Side-chain mutations in a minibinder against a DddA-like deaminase

The target is a DddA-like double-stranded DNA deaminase toxin from Streptomyces, or one domain of it: MVAGATPVLVHNCNPLDGIADELAGSKLTTGQVVDDAGNKVGAPVSSGENGSFVQVRDALRKSGVPQDAAGGFAAASHVETKIASAMRSNGVQRATVVINNSDGVCSGPYSCMTGVSAILPRGSSLTSFWRTGEGWHGVTMLGGG

The starting design is a minibinder of 63 residues: MPQYVEFDSPDDFFAMIRYAEEVEAGTATPESRALAKKLGGKYYGALSVFARAFGLDFDELLA

This is the structural model for those sequences.
């Protein structure tokens, strides 16, 4: 249940709080990549059949990820898979993203966790963080699983 | 077959990143190792994930 002590100590906020505040105004699920110091890298990436959607969909098809019930690859519209595709194309081994989706990263056979694992090579990882009403949650997803 | 590890704190995650960078640079201290070991106990699977992602020796983190 509760961890006994407040998980976030009051003396300072973690480096991602300001980014989460900025993203909270966006209507689409949106992610901001940060470097290992928590500083913003590049422009925000939004969900949807936009930007790199086609490239991600094609990568998922080639990797053998199963098609969803509609015969497509819904995960290709997700922020995390778009970032994973960019990481692969640019040779980036590790990235962290803050997303504005309080439900976090979905799991399951058609999920963005499955898609990220299929896109990223072994040895690469993507970490996604999101704020909830009670604090922060994050997940580190490994490539090549 | 775990493909992921969960965190409840960005501060904990970034502390592990800093430790991995210190190990690579040869600047890790007994204090930074003790913190990494404490966080490893909290996030058992996280050390395995970090070891693979950062090229860390998993046994070294547990020492």
């Amino acid at each position: 249940m509760v961890a006994g002590a407040t998980p976030v100590l009051v003396h300072n906020c973690n480096p991602l709080d300001g980014i989460a505040d900025e993203l909270a105004g966006s209507k689409l699920t949106t992610g901001q990549v940060v470097d290992d110091a928590g500083n913003k890298v590049g422009a925000p990436v939004s969900s949807g059949e936009n930007g790199s959607f086609v490239q991600v969909r094609d990568a998922l098809r080639k990797s053998g990820v199963p098609q969803d019930a509609a015969g497509g690859f819904a995960a290709a519209s997700h922020v995390e898979t778009k970032i994973a595709s960019a990481m692969r194309s640019n040779g980036v081994q590790r990235a962290t993203v803050v997303i504005n989706n309080s439900d976090g990263v979905c799991s399951g056979p058609y999920s963005c966790m499955t898609g990220v694992s299929a896109i990223l090579p072994r040895g690469s990882s993507l970490t996604s963080f999101w704020r909830t009403g009670e604090g922060w949650h994050g997940v580190t997803m490994l490539g090549g699983g | 077959m775990p493909q992921y590890v969960e965190f409840d704190s960005p501060d904990d995650f970034f502390a592990m990143i800093r430790y991995a960078e210190e190990v690579e640079a040869g600047t890790a201290t007994p204090e930074s190792r003790a913190l990494a070991k404490k966080l490893g106990g909290k996030y058992y699977g996280a050390l395995s994930v970090f070891a693979r992602a950062f090229g860390l020796d998993f046994d070294e983190l547990l020492a």

The site centres on a target strand running through G138, T140 and L142, which pairs with the binder's own strand through backbone hydrogen bonds. The binder's first helix lies across target L16, T127 and F129 and reaches a loop bearing the acidic D36, while its third helix meets target R94 and L142. All structures and binding effects here are computed rather than measured, and may be mistaken. Each round mutates the best design so far, called the reference.

1. F58E replaces a phenylalanine in the binder's fourth helix that has no lasting contact with the target. With this mutation applied, binding is predicted to be enhanced, and the variant becomes the reference. The glutamate also stays out of the interface, so contacts do not explain the gain.

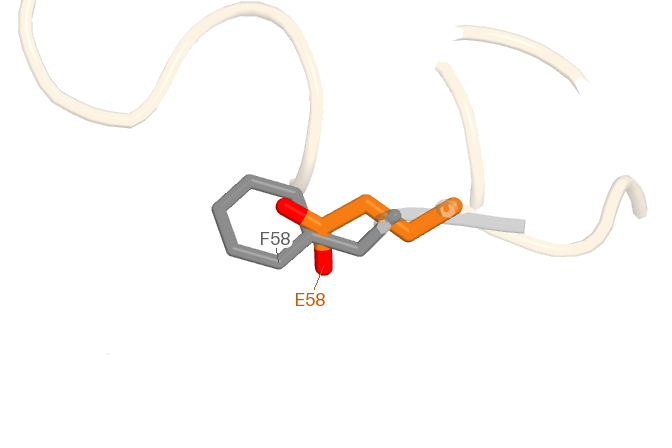
F58E, with the old side chain in gray and the new in orange; target residues, blue in the close-ups, are too distant to appear here. Dashes in these pictures mark polar contacts in a single prediction; a bond that most other predictions lack is treated as absent in the text.

2. F14L/F54Y alters two helices. Binder F14, in the first, rests against target L16, D36 and G38, and binder F54, in the third, lies against target R94. Carrying both mutations, the binder is expected to attach far less firmly. It can no longer be placed reliably on the target. Leucine may be too small to stand in for the ring, or the tyrosine hydroxyl may fit poorly, but the pair does not separate these effects.

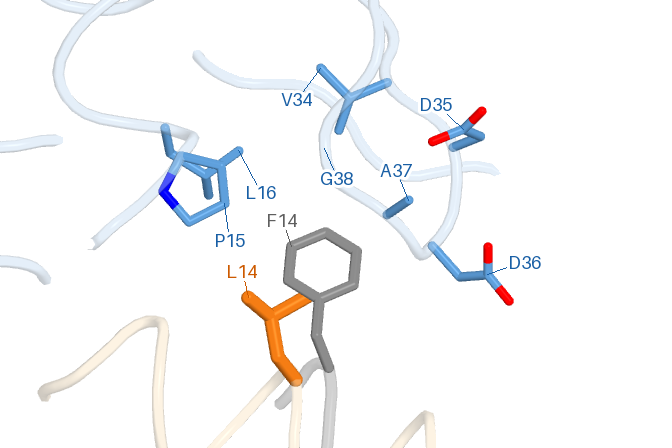
F14L beside target P15, L16 and V34 to G38.

3. F14R changes only the ring that meets target L16, D36 and G38, substituting a long, positively charged side chain. Against the reference, this variant loses heavily on predicted affinity. No dependable binding pose emerges. Although arginine could in principle pair with target D36, its flexible chain and charged tip are probably a poor replacement for a flat nonpolar face beside target L16.

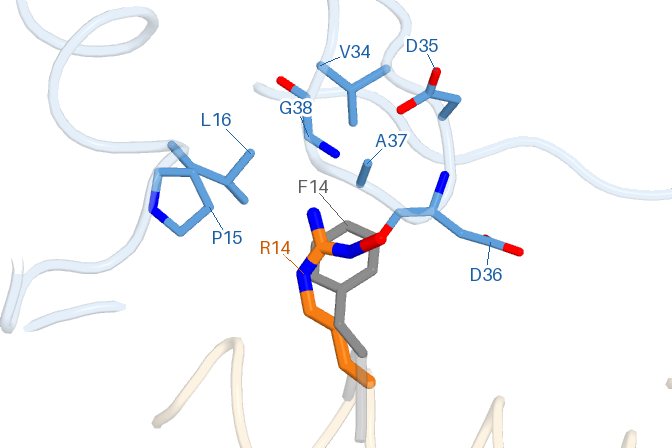
F14R with target P15, L16 and the segment around D36.

4. V5E puts an acid in the binder's strand, at a residue whose backbone hydrogen-bonds to that of target T140. The point to note is that it greatly weakens the modelled interaction. The backbone bond survives, so the contacts offer no explanation. One possibility is that valine, which branches at its beta carbon and favors an extended backbone, holds the strand in shape better than glutamate does.

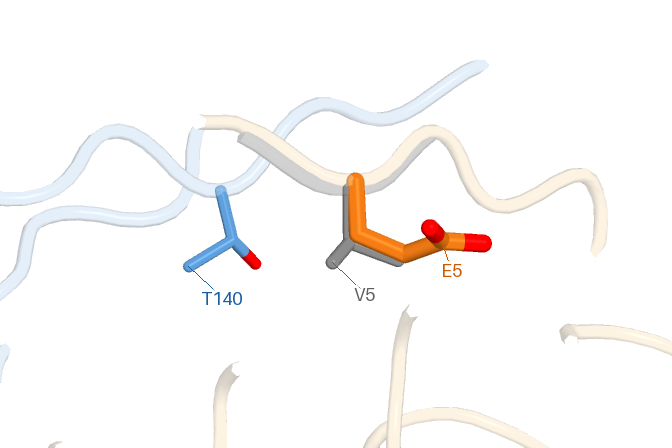
V5E opposite target T140.

5. F14Q offers target L16, D36 and G38 a neutral amide in place of the binder's aromatic ring. The prediction flags a large possible loss of affinity. The resulting pose is too uncertain for its contacts to be read. Since glutamine carries no charge, the result with arginine is unlikely to reflect charge alone, and the missing ring is the common factor.

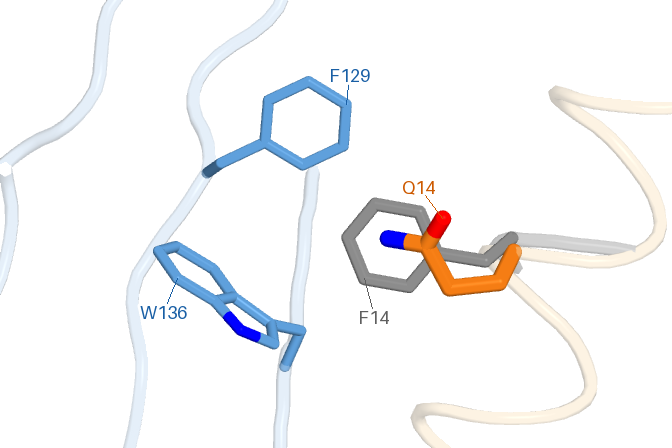
F14Q, with the reference binder overlaid on the variant's pose and target F129 and W136 drawn.

6. F14A trims the same side chain, next to target L16 and the D36 loop, to a methyl group. The computed verdict is that it strongly destabilizes binding. Again the binder has no well-defined placement. Alanine is nonpolar and suits a helix, which suggests that these qualities are insufficient here without the bulk to reach and cover the target surface.

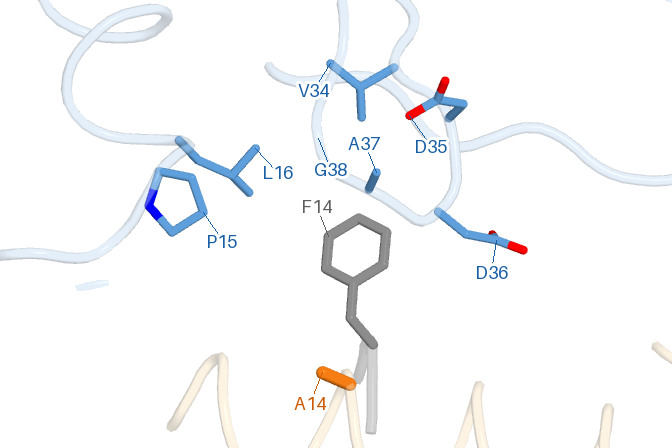
F14A near target P15, L16 and V34 to G38.

7. F13N replaces the neighboring ring of the first helix, which sits on target T96, T127 and F129. With F13N applied, predicted binding is sharply reduced. The asparagine still touches target F129 and forms a hydrogen bond to target T140, but leaves T96 and T127. The binder's strand picks up contacts with target G138, V139 and M141, while binder F7, P10 and F14 part from target F129, N14 and D36, respectively. The new contacts apparently cannot repay the loss of broad aromatic packing.

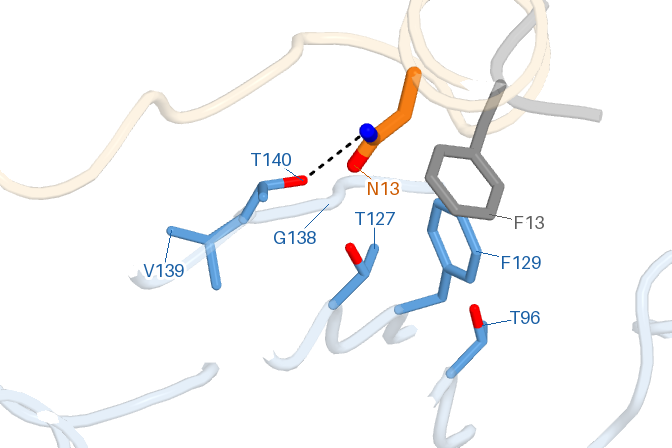
F13N among target T96, T127, F129 and G138 to T140.

8. V5G/V49N removes two binder valines: V5, paired by its backbone with target T140, and V49, which presses on target L142 from the third helix. Carrying this pair, the binder is predicted to attach less firmly. Glycine keeps the backbone bond, but asparagine only grazes target L142. Binder Y44 gains packing and a hydrogen bond with target T140, and binder F7 settles against target G138. A more flexible strand or a polar group beside the leucine could each account for the decline.

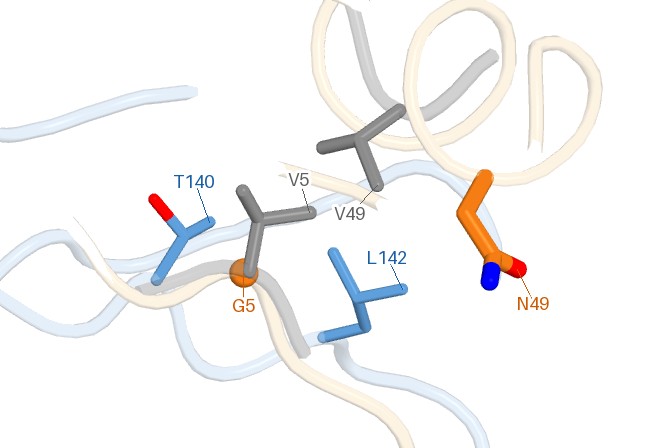
V5G/V49N with target T140 and L142.

9. V5L/E6Q makes conservative changes along the binder's strand, where V5 pairs with target T140 and E6 brushes target G138 and V139. Against the reference, the variant loses on computed affinity. Both new residues keep the old contacts, leaving the cause unclear. Leucine, like glutamate and glycine, lacks beta branching, which fits the proposed role of valine, although E6Q may also contribute.

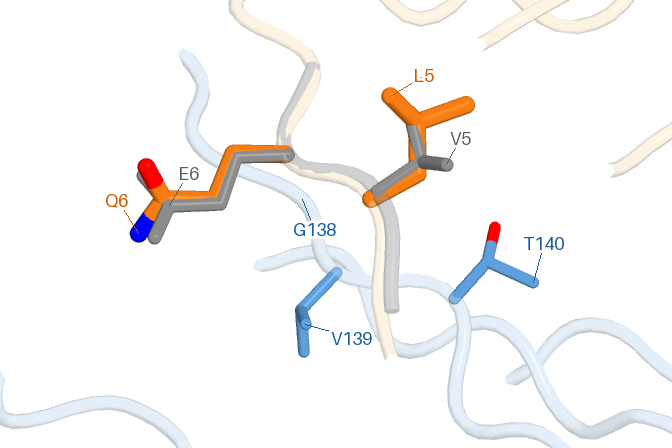
V5L/E6Q alongside target G138, V139 and T140.

10. F13D places a short acidic side chain where the binder's ring covers target T96, T127 and F129. What matters about this mutation is that it is expected to weaken the interaction severely. No trustworthy pose is obtained. Aspartate gives up nonpolar surface much as asparagine does, and burying its charge against the target's sheet would probably add a further cost.

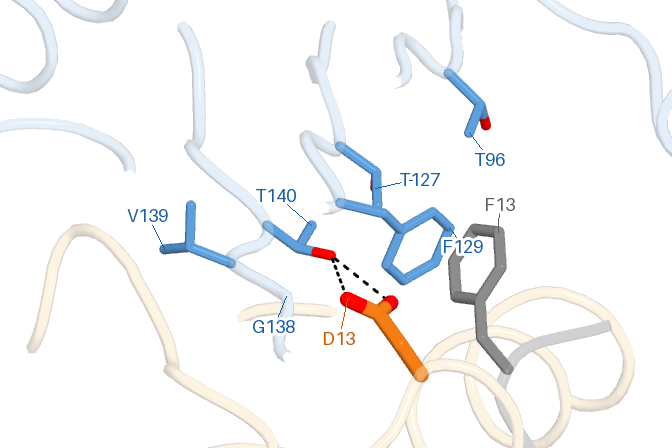
F13D facing target T96, T127, F129 and G138 to T140.

11. Y4L/F7N exchanges both aromatic residues of the binder's strand. Y4 lies against target M113 and V139, while F7 touches target F129 and bonds through its backbone to target G138. This pair is flagged for a large predicted loss of affinity. Yet the leucine retains the tyrosine's partners and adds target Y110, and the asparagine retains those of the phenylalanine. Smaller side chains may touch the same residues while burying less surface, but neither mutation can be singled out from this round.

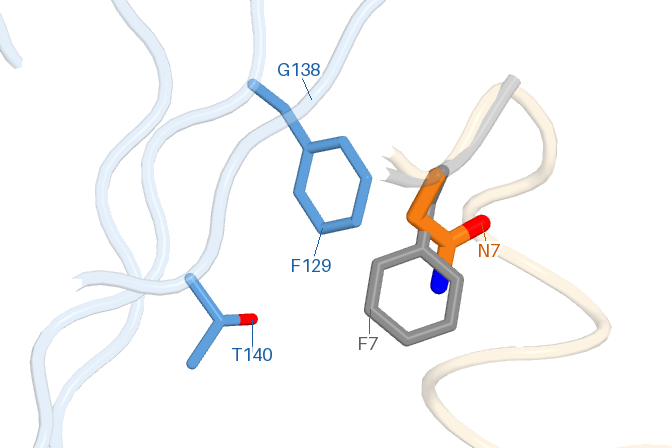
F7N with target F129, G138 and T140.

12. I17K/Y44R introduces two positive charges. Binder I17, in the first helix, leans on target D36, whereas Y44 lies in a binder loop without persistent target contact. The modelled verdict is that the pair stabilizes binding, and both mutations join F58E in the reference. The lysine keeps the packing and forms a salt bridge with target D36. The arginine finds no steady partner, and binder F14 loses its contact with target G38. Matching an acid with a base is a plausible source of the gain, though I17K is not tested alone.

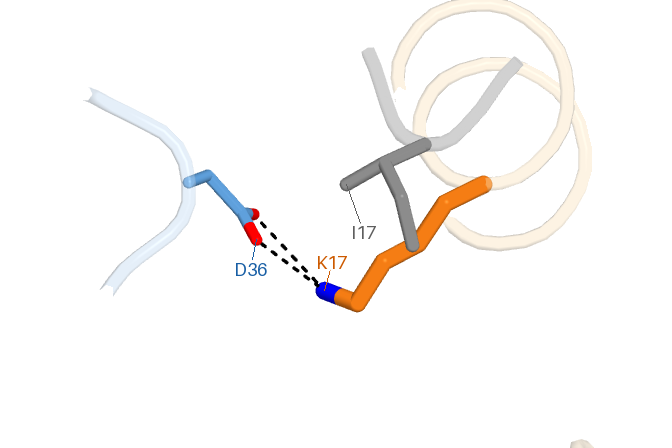
I17K next to target D36.

13. R52P puts proline in the binder's third helix, replacing an arginine that lies along target L142. With R52P applied, binding is expected to be greatly reduced. The proline makes only glancing contact with target R94 and L142, and binder F54 comes away from target R94. Binder P2, Q3 and Y4 gain packing against target M113, L142 and M141, respectively. Proline lacks the amide hydrogen needed for helical hydrogen bonding, so it probably distorts this part of the interface as well as shortening the side chain.

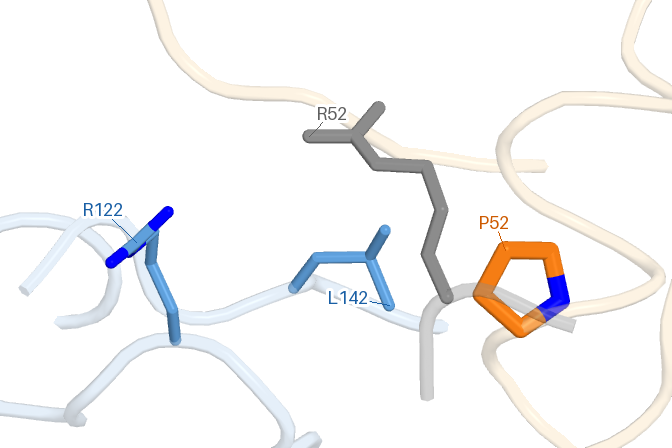
R52P with target R122 and L142.

14. M1R changes the binder's first residue, which precedes the strand and has no consistent contact with the target. Carrying M1R, the binder is predicted to attach more firmly, and the mutation is kept in the reference. The arginine makes no stable contact either. A longer-range effect of charge is conceivable, but the contacts leave the improvement unexplained.

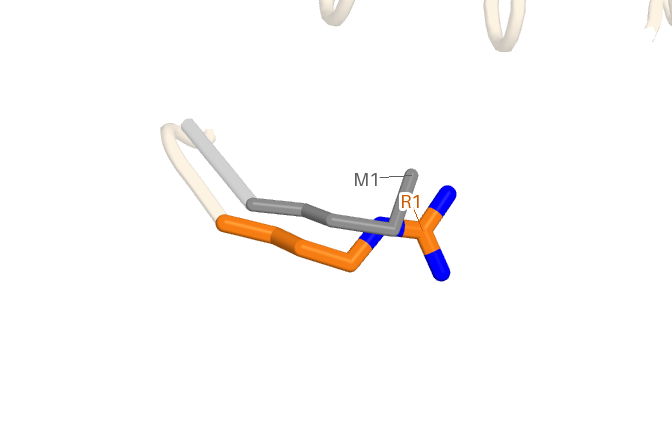
M1R, with no target residue near enough to be drawn.

15. F7N, now on its own, replaces the strand residue that meets target F129 with its ring and target G138 with its backbone. Against the reference, the variant loses by a wide margin on modelled affinity. The backbone bond remains and binder Y4 gains contact with target M141, but the packing of position 7 on target F129 disappears. Strand pairing thus seems to need the ring's support, and F7N may be enough to account for round 11, even though asparagine still reaches target F129 there.

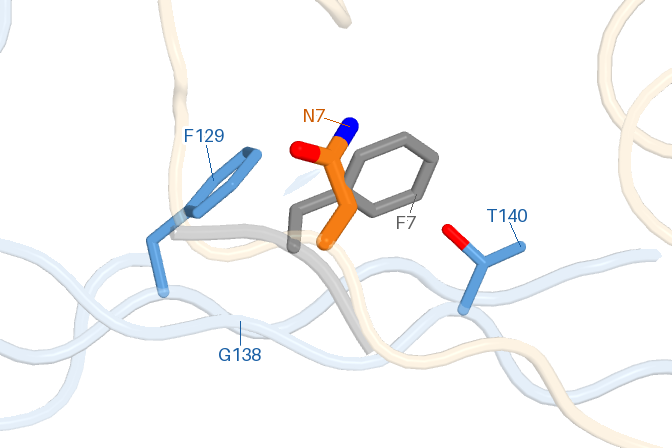
F7N beside target F129, G138 and T140.

16. E6I/F14G combines a strand mutation with a helix mutation. Binder E6 lightly touches target G138 and V139, and binder F14 rests on target L16 and D36. The essential result is that the pair greatly weakens the predicted interaction. Isoleucine is as marginal a contact as glutamate, while glycine has no steady hold on the target. Binder Q3 loses its side-chain hydrogen bonds to target S117 and L142, and binder F7 leaves target F129, although binder Y4 and A53 gain contact with target M141 and T140, respectively. The earlier rounds point to removal of the ring as the likelier cause, without clearing E6I.

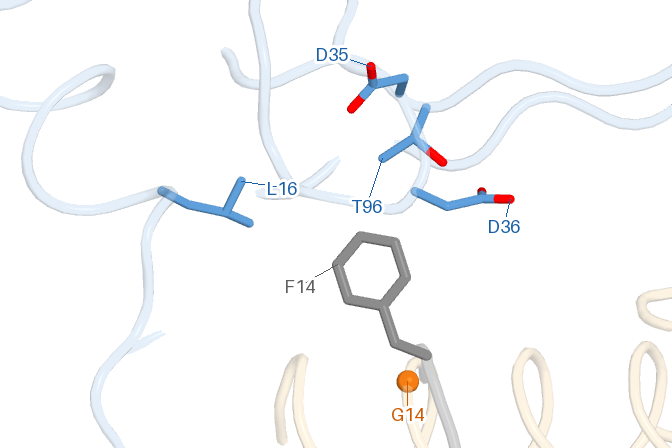
F14G with target L16, D35, D36 and T96.

The best design of the series is the reference set in round 14, M1R/I17K/Y44R/F58E. It ranks far above the start in predicted binding, and its interface is modelled with confidence.

Its sequence is: RPQYVEFDSPDDFFAMKRYAEEVEAGTATPESRALAKKLGGKYRGALSVFARAFGLDEDELLA

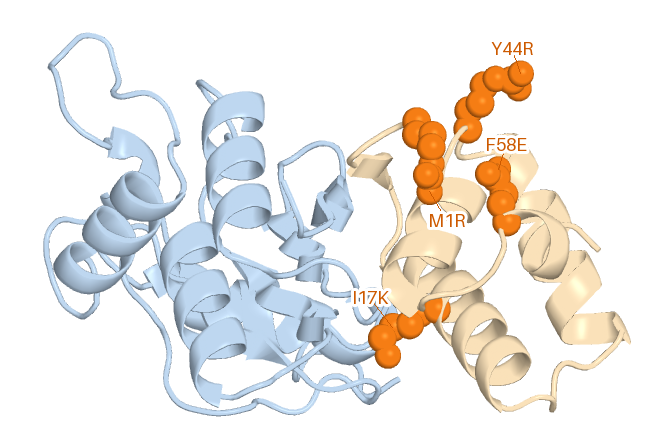
The final complex, with the target pale blue, the binder pale orange and the side chains of M1R/I17K/Y44R/F58E as orange spheres.

For this target, the predictions favor a binder strand whose residues 3, 5 and 7 pair with the backbone of target L142, T140 and G138, with valine the best residue tried at position 5. They also favor phenylalanine at binder positions 7 and 13, against target F129, and at position 14, against target L16 and D36. Binder Y4 and P10 extend this packing, though neither is tested alone. In the third helix, the preferred design keeps V49 and R52 on target L142 and F54 on target R94.

A lysine at binder position 17 appears to suit target D36, at least in company with Y44R. Arginine at position 1 and glutamate at position 58 are favored without any steady contact. The changes to avoid are small or polar replacements for the rings at positions 7, 13 and 14, an acid at position 5, and proline at position 52.